# Side-chain swaps in a minibinder against the TonB C-terminal domain

The binder covers a surface made of exposed β-strands and an adjoining helix, with hydrophobic side chains between them and charged ones around the rim. This surface belongs to the target, the C-terminal region of a TonB protein from Winogradskyella jejuensis. All structures and binding outcomes here are computed, and none is measured.

Target sequence: MIILFSASSFAQETNCENSFVIVEDVPIYPGCHMKKNKTERKNCMSTKISKLISRKFNVKLADNLGLPNGLVKIVLHFKINKKGEIIDADADAPHRKLREEAIRVIKLIPKMKRPGMHRGQAVTVPFAIPVNFYIDS

Starting minibinder, 69 residues: MIEIYDFNYYHYELETEDGEIVYVSGYFDSDGEYEVIAYMYEGKKVKSVELSEEQEEKIKKEFLEKLKQ

The predicted pose of the binder on its target:
Amino acid sequence: MIILFSASSFAQETNCENSFVIVEDVPIYPGCHMKKNKTERKNCMSTKISKLISRKFNVKLADNLGLPNGLVKIVLHFKINKKGEIIDADADAPHRKLREEAIRVIKLIPKMKRPGMHRGQAVTVPFAIPVNFYIDS
Amino acid sequence: MIEIYDFNYYHYELETEDGEIVYVSGYFDSDGEYEVIAYMYEGKKVKSVELSEEQEEKIKKEFLEKLKQ
């Protein structure tokens, strides 16, 4: 239980929890390994994932779920592990059937050619990908 | 039409005093503004985490610094 006025200034001692930044090189998506540098490999991966989601996510599922017309926001979540495999797929969605569809689509993402790297070591990389679409029934 | 934002692959892991991990990821929205999403796993399910404005600004600043590299 913290005593808190805390806010005051920060205090001196809280030395707080460890916070750290992970990831210097993204995983290499199949077909992106020939790109010249890590920025181009990142853009290649982003484009391939975005195209896969756009082609595979069945937005018409939303038409009959009783959701209000307008913008639907979903956040796709997954990790890419040290072997380049997709794990821990889930989604933050306004309806269970949209969450299930998101998970199905995430699981279509292929194994990476290489995992994400930090200081020369393979690392597990978490992803959160926001996705929007409109329903107009 | 489905719109997918340009997501950034940098993230933070923030460890709470209880040893839980909060993940923070960033992305650029459709207006080009950089935003962050914080979340954690409770078992196999993801749960959103609210950050204070001060935490959000600090993390956004660090991500934007990394993007210059």
């Amino acid at each position: 239980m913290i005593i808190l006025f805390s806010a005051s200034s920060f205090a001196q001692e809280t030395n707080c929890e460890n916070s750290f930044v992970i990831v210097e090189d993204v995983p290499i998506y199949p077909g992106c390994h020939m790109k010249k540098n890590k920025t181009e490999r990142k853009n290649c991966m982003s484009t391939k994932i975005s195209k896969l989601i756009s082609r595979k996510f069945n937005v018409k599922l939303a038409d009959n779920l009783g959701l209000p017309n307008g913008l639907v926001k979903i956040v796709l979540h997954f990790k890419i592990n040290k072997k380049g495999e997709i794990i821990d797929a889930d989604a933050d969605a306004p309806h269970r059937k949209l969450r299930e569809e998101a998970i199905r689509v995430i699981k279509l993402i292929p194994k990476m050619k290489r995992p994400g790297m930090h200081r020369g070591q393979a690392v597990t990389v978490p992803f959160a990908i926001p996705v929007n679409f409109y329903i107009d029934s | 039409m489905i719109e997918i934002y340009d997501f950034n692959y940098y993230h933070y892991e923030l460890e709470t005093e209880d040893g839980e991990i909060v993940y923070v990821s960033g992305y650029f929205d459709s207006d080009g503004e950089y935003e962050v999403i914080a979340y954690m796993y409770e078992g196999k399910k993801v749960k959103s985490v609210e950050l204070s404005e001060e935490q959000e600004e600090k993390i956004k600043k660090e991500f934007l610094e990394k993007l210059k590299q």

Each round is compared with the parent sequence, the best design so far. Swaps are carried forward only where stated.

## The N-terminal loop and outlying positions

Round 1 swaps binder phenylalanine 7 to tyrosine, glutamate 13 to aspartate and valine 46 to arginine. Computed binding goes down sharply. Tyr7 keeps the same neighbors, Asp13 stays peripheral, and Arg46 forms salt bridges with target Asp90 and Asp92. However, the pose shifts, and hydrogen bonds to target Asp88, Asp90 and Pro130 involving backbone atoms disappear, perhaps outweighing the charge pairing.

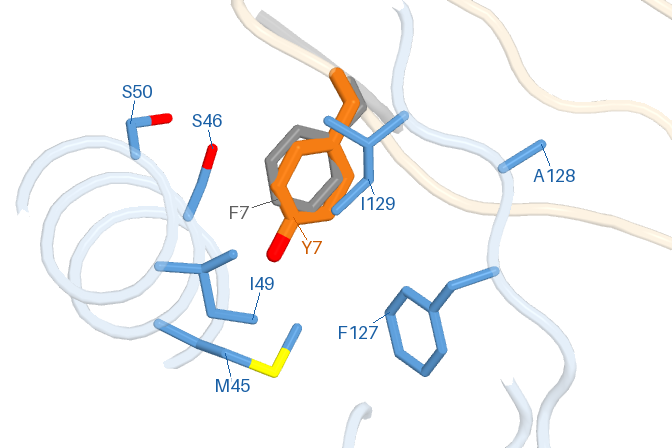
Phenylalanine 7 (gray) to tyrosine (orange), with target residues including Ile49, Phe127 and Ile129 in blue. In every panel, a dashed line is a polar contact in that particular model; the text goes by what most predictions agree on, which may be fewer bonds.

Round 2 swaps isoleucine 2 to valine, and predicted affinity is essentially unchanged. Isoleucine rests against target Ser54, Phe57, Val59, Val131 and Phe133, a patch the shorter valine only grazes. The contacts do not explain this tolerance.

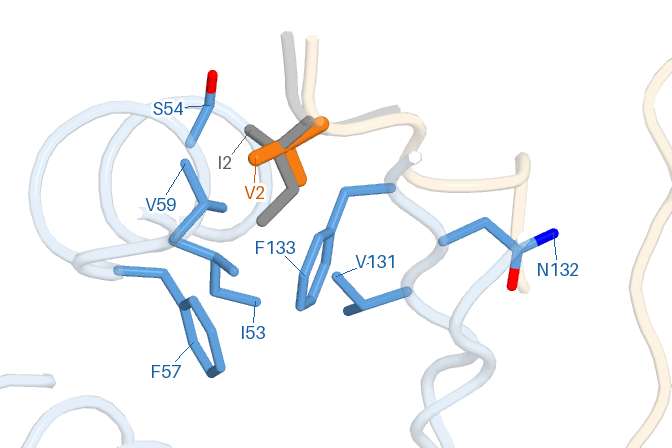
Isoleucine 2 to valine, near target Phe57, Val59 and Phe133.

In round 3, glutamate 62 to valine leaves computed binding about level. Neither residue at this position in the binder's helix makes a persistent target contact.

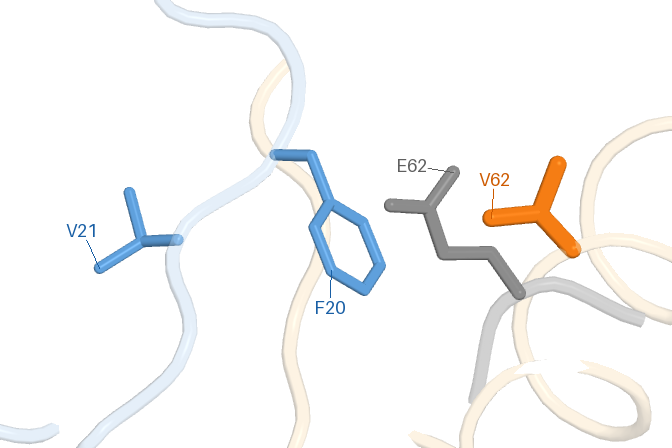
Glutamate 62 to valine, with target Phe20 and Val21.

Round 4 combines isoleucine 2 to valine, glutamate 13 to threonine and glutamate 15 to valine. The modelled interaction gets weaker. Val2 again withdraws from its patch, while positions 13 and 15 remain marginal. Since Val2 alone is neutral, the glutamate swaps or the combination probably account for the loss.

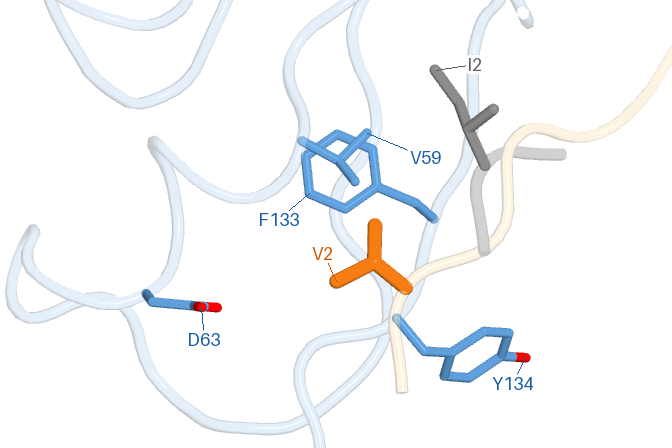
Isoleucine 2 to valine near target Val59 and Phe133, with the old binder laid onto the new pose.

Round 5 swaps glutamate 13 to methionine, serine 25 to aspartate and tyrosine 41 to leucine, which is computed to be strongly unfavorable. No reliable pose emerges, so the new contacts are unknown. In the parent sequence, Tyr41 lies against target Lys79 and Asp88 and hydrogen-bonds to the Asp88 backbone. Losing that anchor is one possible cause.

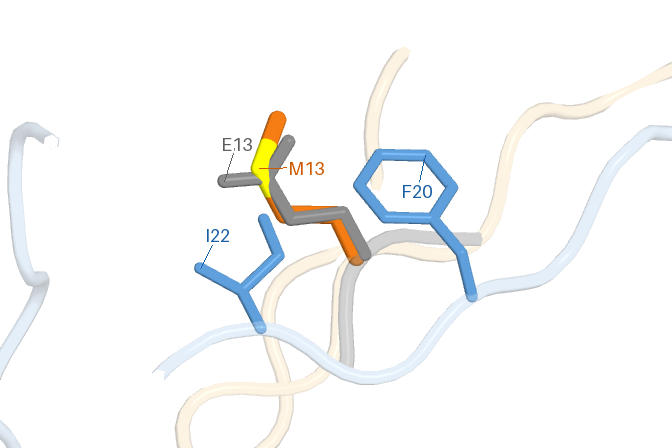
Glutamate 13 to methionine near target Phe20 and Ile22, with the variant laid onto the earlier pose.

In round 6, tyrosine 9 to glycine is predicted to improve binding. The ring's contacts with target Val26, Lys42, Met45 and Phe127 largely vanish, but binder Asn8 and Tyr10 now reach Lys42, and the Phe7 backbone hydrogen-bonds to target Ser46. A small, flexible residue apparently lets the loop settle against the target helix. Gly9 is carried forward.

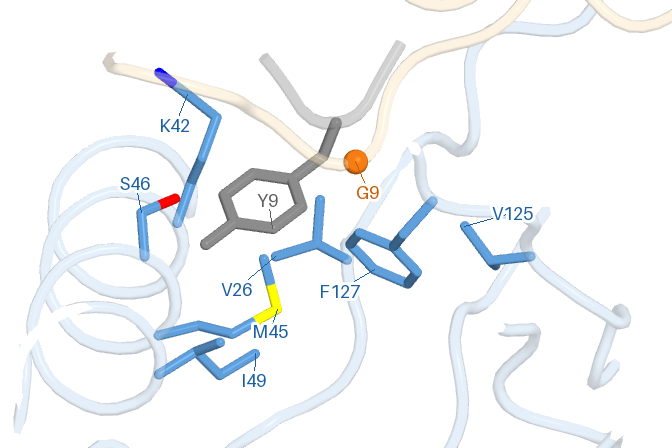
Tyrosine 9 to glycine, among target Val26, Lys42, Met45 and Phe127.

Round 7 swaps leucine 51 to alanine, and predicted affinity is lower. This loop leucine has no lasting target contact, and alanine only brushes target Leu4, so the interface offers no clear explanation.

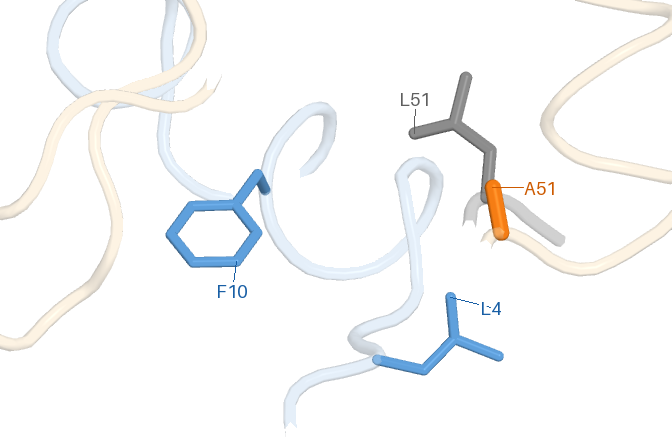
Leucine 51 to alanine, with target Leu4 and Phe10.

Round 8 swaps phenylalanine 7 to tyrosine, tyrosine 12 to threonine and valine 46 to arginine. The modelled interaction gets much weaker. Thr12 gains a hydrogen bond to the backbone of target Val21, but Tyr7 loses target Ile49, and Arg46 again trades a backbone hydrogen bond for salt bridges. The overlap with round 1 casts suspicion on Tyr7 and Arg46 without separating them.

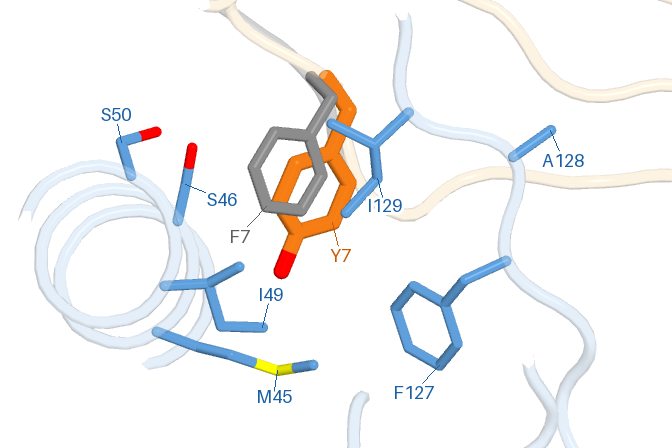
Phenylalanine 7 to tyrosine, beside target Ser46, Ile49 and Phe127.

## The binder's sheet and its surroundings

Round 9 swaps histidine 11 to arginine, leucine 14 to valine and tyrosine 39 to phenylalanine. Predicted affinity is far lower. Arg11 hydrogen-bonds to the backbone of target Pro126 but leaves Val21, Val14 loses target Asn18, and Phe39 retains target His77 and Ala128. The loop also loses the Phe7 hydrogen bond and Tyr10 contact gained in round 6, which may contribute.

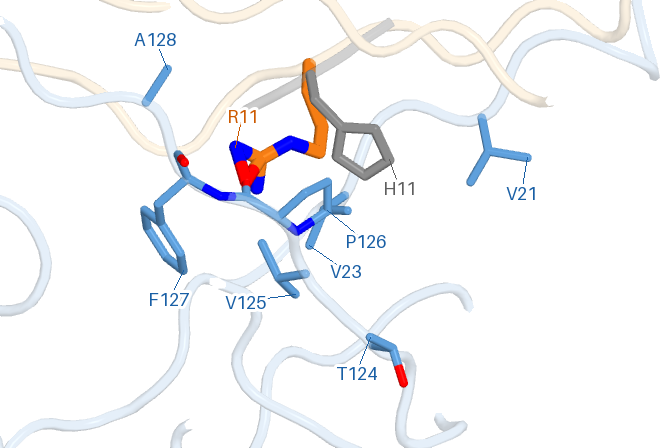
Histidine 11 to arginine, near target Val21, Val23, Val125 and Pro126.

In round 10, tyrosine 39 to alanine is predicted to impair binding severely. On the binder's third strand, tyrosine spans target His77 and Ala128, whereas alanine scarcely reaches His77. The ring probably fills space between the two sheets that a methyl group cannot.

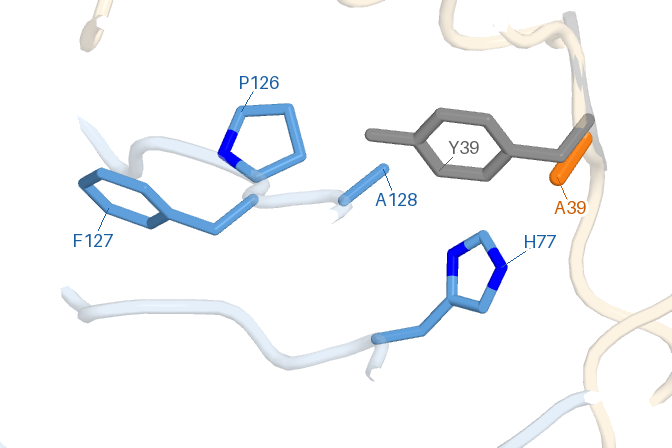
Tyrosine 39 to alanine, with target His77 and Ala128.

Round 11 swaps histidine 11 to tyrosine, and computed binding goes up. On the first strand, histidine contacts target Val21 and Pro126. Tyrosine covers Ile22, Val23, Val125 and Pro126 and hydrogen-bonds to the Thr124 backbone. The larger ring seems better suited to this nonpolar patch, and Tyr11 joins the parent sequence.

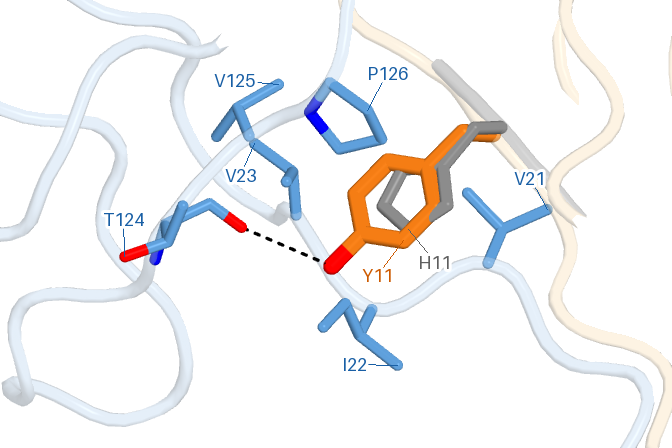
Histidine 11 to tyrosine, among target Ile22, Val23, Thr124, Val125 and Pro126.

In round 12, lysine 58 to arginine makes little difference to predicted affinity. This helix position keeps its charge and stays at the fringe, skimming target Cys16 before and Asn18 after.

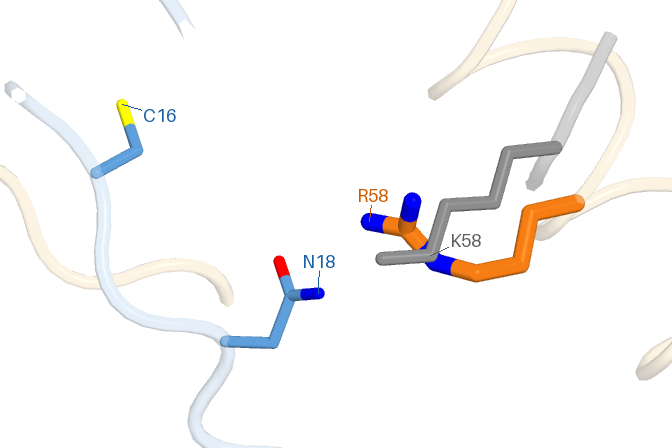
Lysine 58 to arginine, with target Cys16 and Asn18.

Round 13, tyrosine 27 to leucine, is computed to be highly unfavorable. Both side chains meet target Pro130 from the second strand. Elsewhere, binder Ile2 loses target Val59, Tyr5 loses its hydrogen bond to target Asn132, and Tyr10 leaves target Lys42. The ring may therefore help position the N-terminal loop.

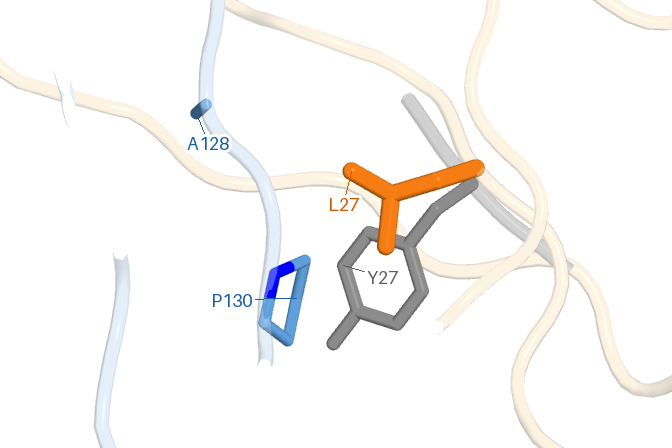
Tyrosine 27 to leucine, beside target Ala128 and Pro130.

## Along the target's C-terminal strand

Round 14 swaps isoleucine 4 to valine, tyrosine 11 to phenylalanine and serine 25 to asparagine. The modelled interaction gets stronger. Val4 keeps target Ser50, Ile53 and Val131 but releases Ser54. Phe11 lies on target Val21, Val125 and Pro126, without the Thr124 bond. Where serine hardly reaches the target, Asn25 hydrogen-bonds to the backbones of Pro126 and Ala128. Its amide is a plausible contributor, although no swap is isolated. All three are kept.

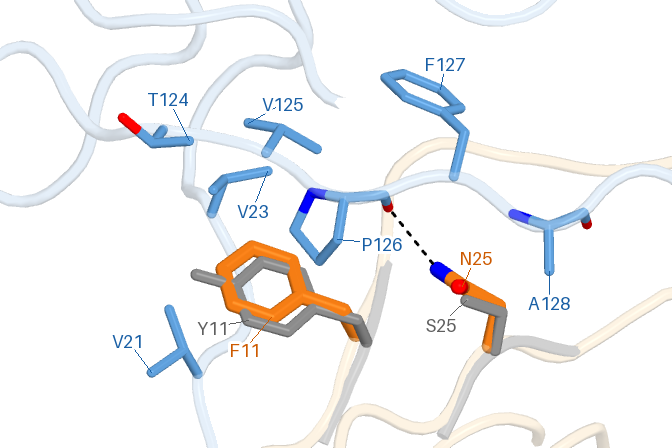
Tyrosine 11 to phenylalanine and serine 25 to asparagine, with target Val21, Val125, Pro126 and Ala128.

With phenylalanine 11 to lysine in round 15, computed binding goes down steeply. Lysine restores the hydrogen bond to target Thr124 but loses Val125, and binder Asn8 and Tyr10 release target Lys42. Nonpolar coverage appears to matter more here than that bond.

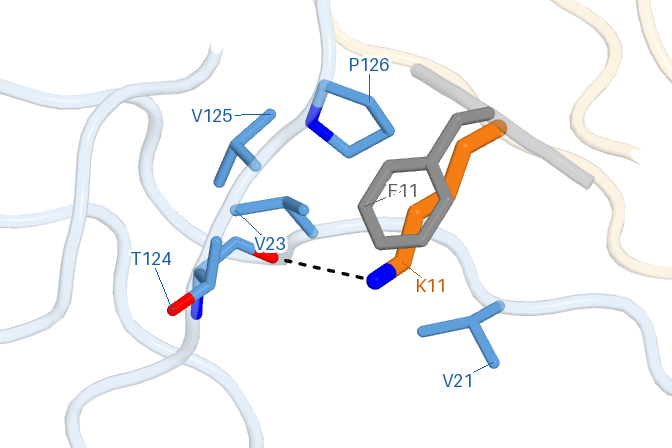
Phenylalanine 11 to lysine, near target Val21, Thr124, Val125 and Pro126.

Round 16 swaps glutamate 3 to aspartate, asparagine 8 to alanine and isoleucine 37 to threonine. Together they are predicted to impair binding greatly. Asp3 preserves backbone pairing with target Asn132, but Ala8 loses target Lys42, and the smaller, more polar Thr37 loses target Val75 and Pro130. Binder Asn25 also drops its bond to target Ala128. Any of these losses could contribute.

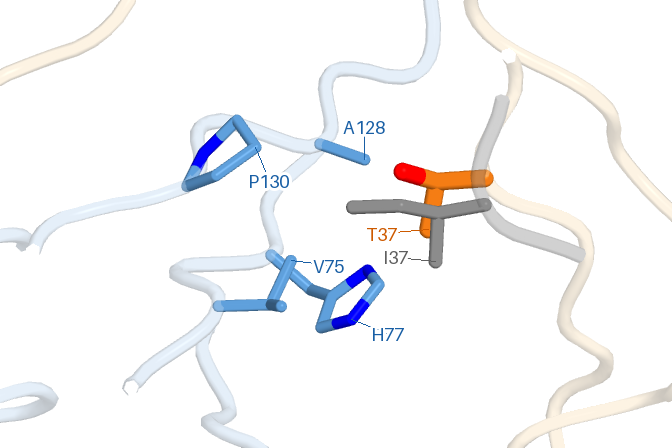
Isoleucine 37 to threonine, among target Val75, Ala128 and Pro130.

Round 17 swaps valine 4 to isoleucine, glycine 9 to tyrosine and tyrosine 12 to leucine. Predicted affinity is much lower. Ile4 regains target Ser54, and Leu12 keeps target Phe20. Tyr9 returns to target Val26 and Lys42, while the Phe7 backbone bond and Asn8 contact disappear. This partly reverses round 6, suggesting that bulk at position 9 displaces the loop.

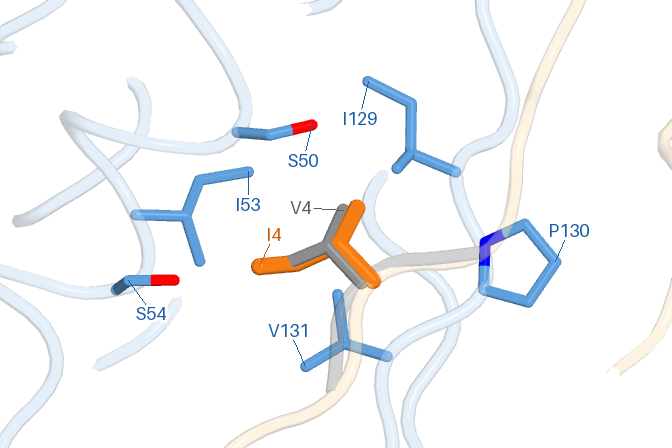
Valine 4 to isoleucine, beside target Ser50, Ile53, Ser54 and Val131.

## The whole interface

The best design comes from round 14, and its predicted affinity is far higher than that of the starting binder. It differs by Val4, Gly9, Phe11 and Asn25, and its interface is modelled with confidence.

Final sequence: MIEVYDFNGYFYELETEDGEIVYVNGYFDSDGEYEVIAYMYEGKKVKSVELSEEQEEKIKKEFLEKLKQ

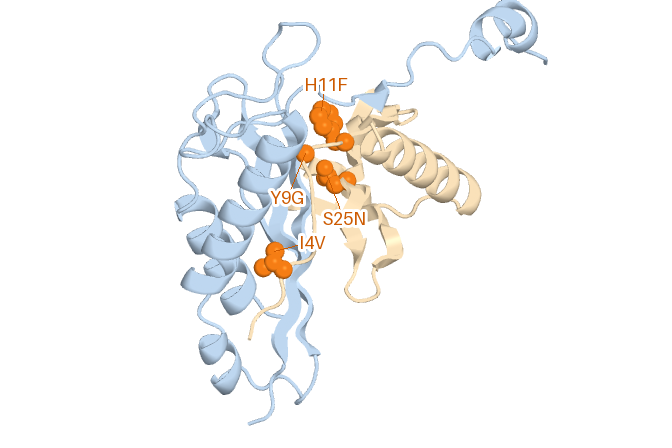
The final complex, with the target pale blue, the binder pale orange and side chains that differ from the start as orange spheres.

The predictions favor a binder loop that pairs its backbone, at positions 3 and 5, with target Asn132 and Pro130. Nonpolar side chains at 2, 4 and 7 lie between the target's helix and strand, with valine tolerated at 2. Glycine is preferred to tyrosine at 9, apparently letting its neighbors reach target Lys42 and Ser46.

On the binder's sheet, the predictions favor phenylalanine or tyrosine at 11 and tyrosines at 27 and 39. Grouped swaps give less direct support to an amide at 25 facing the target backbone, isoleucine at 37, tyrosine at 41 and valine at 46. The swaps to avoid, by these predictions, are lysine at 11, leucine at 27 and alanine at 39 or 51. Tyrosine at 7 paired with arginine at 46 is also suspect, despite the added salt bridges.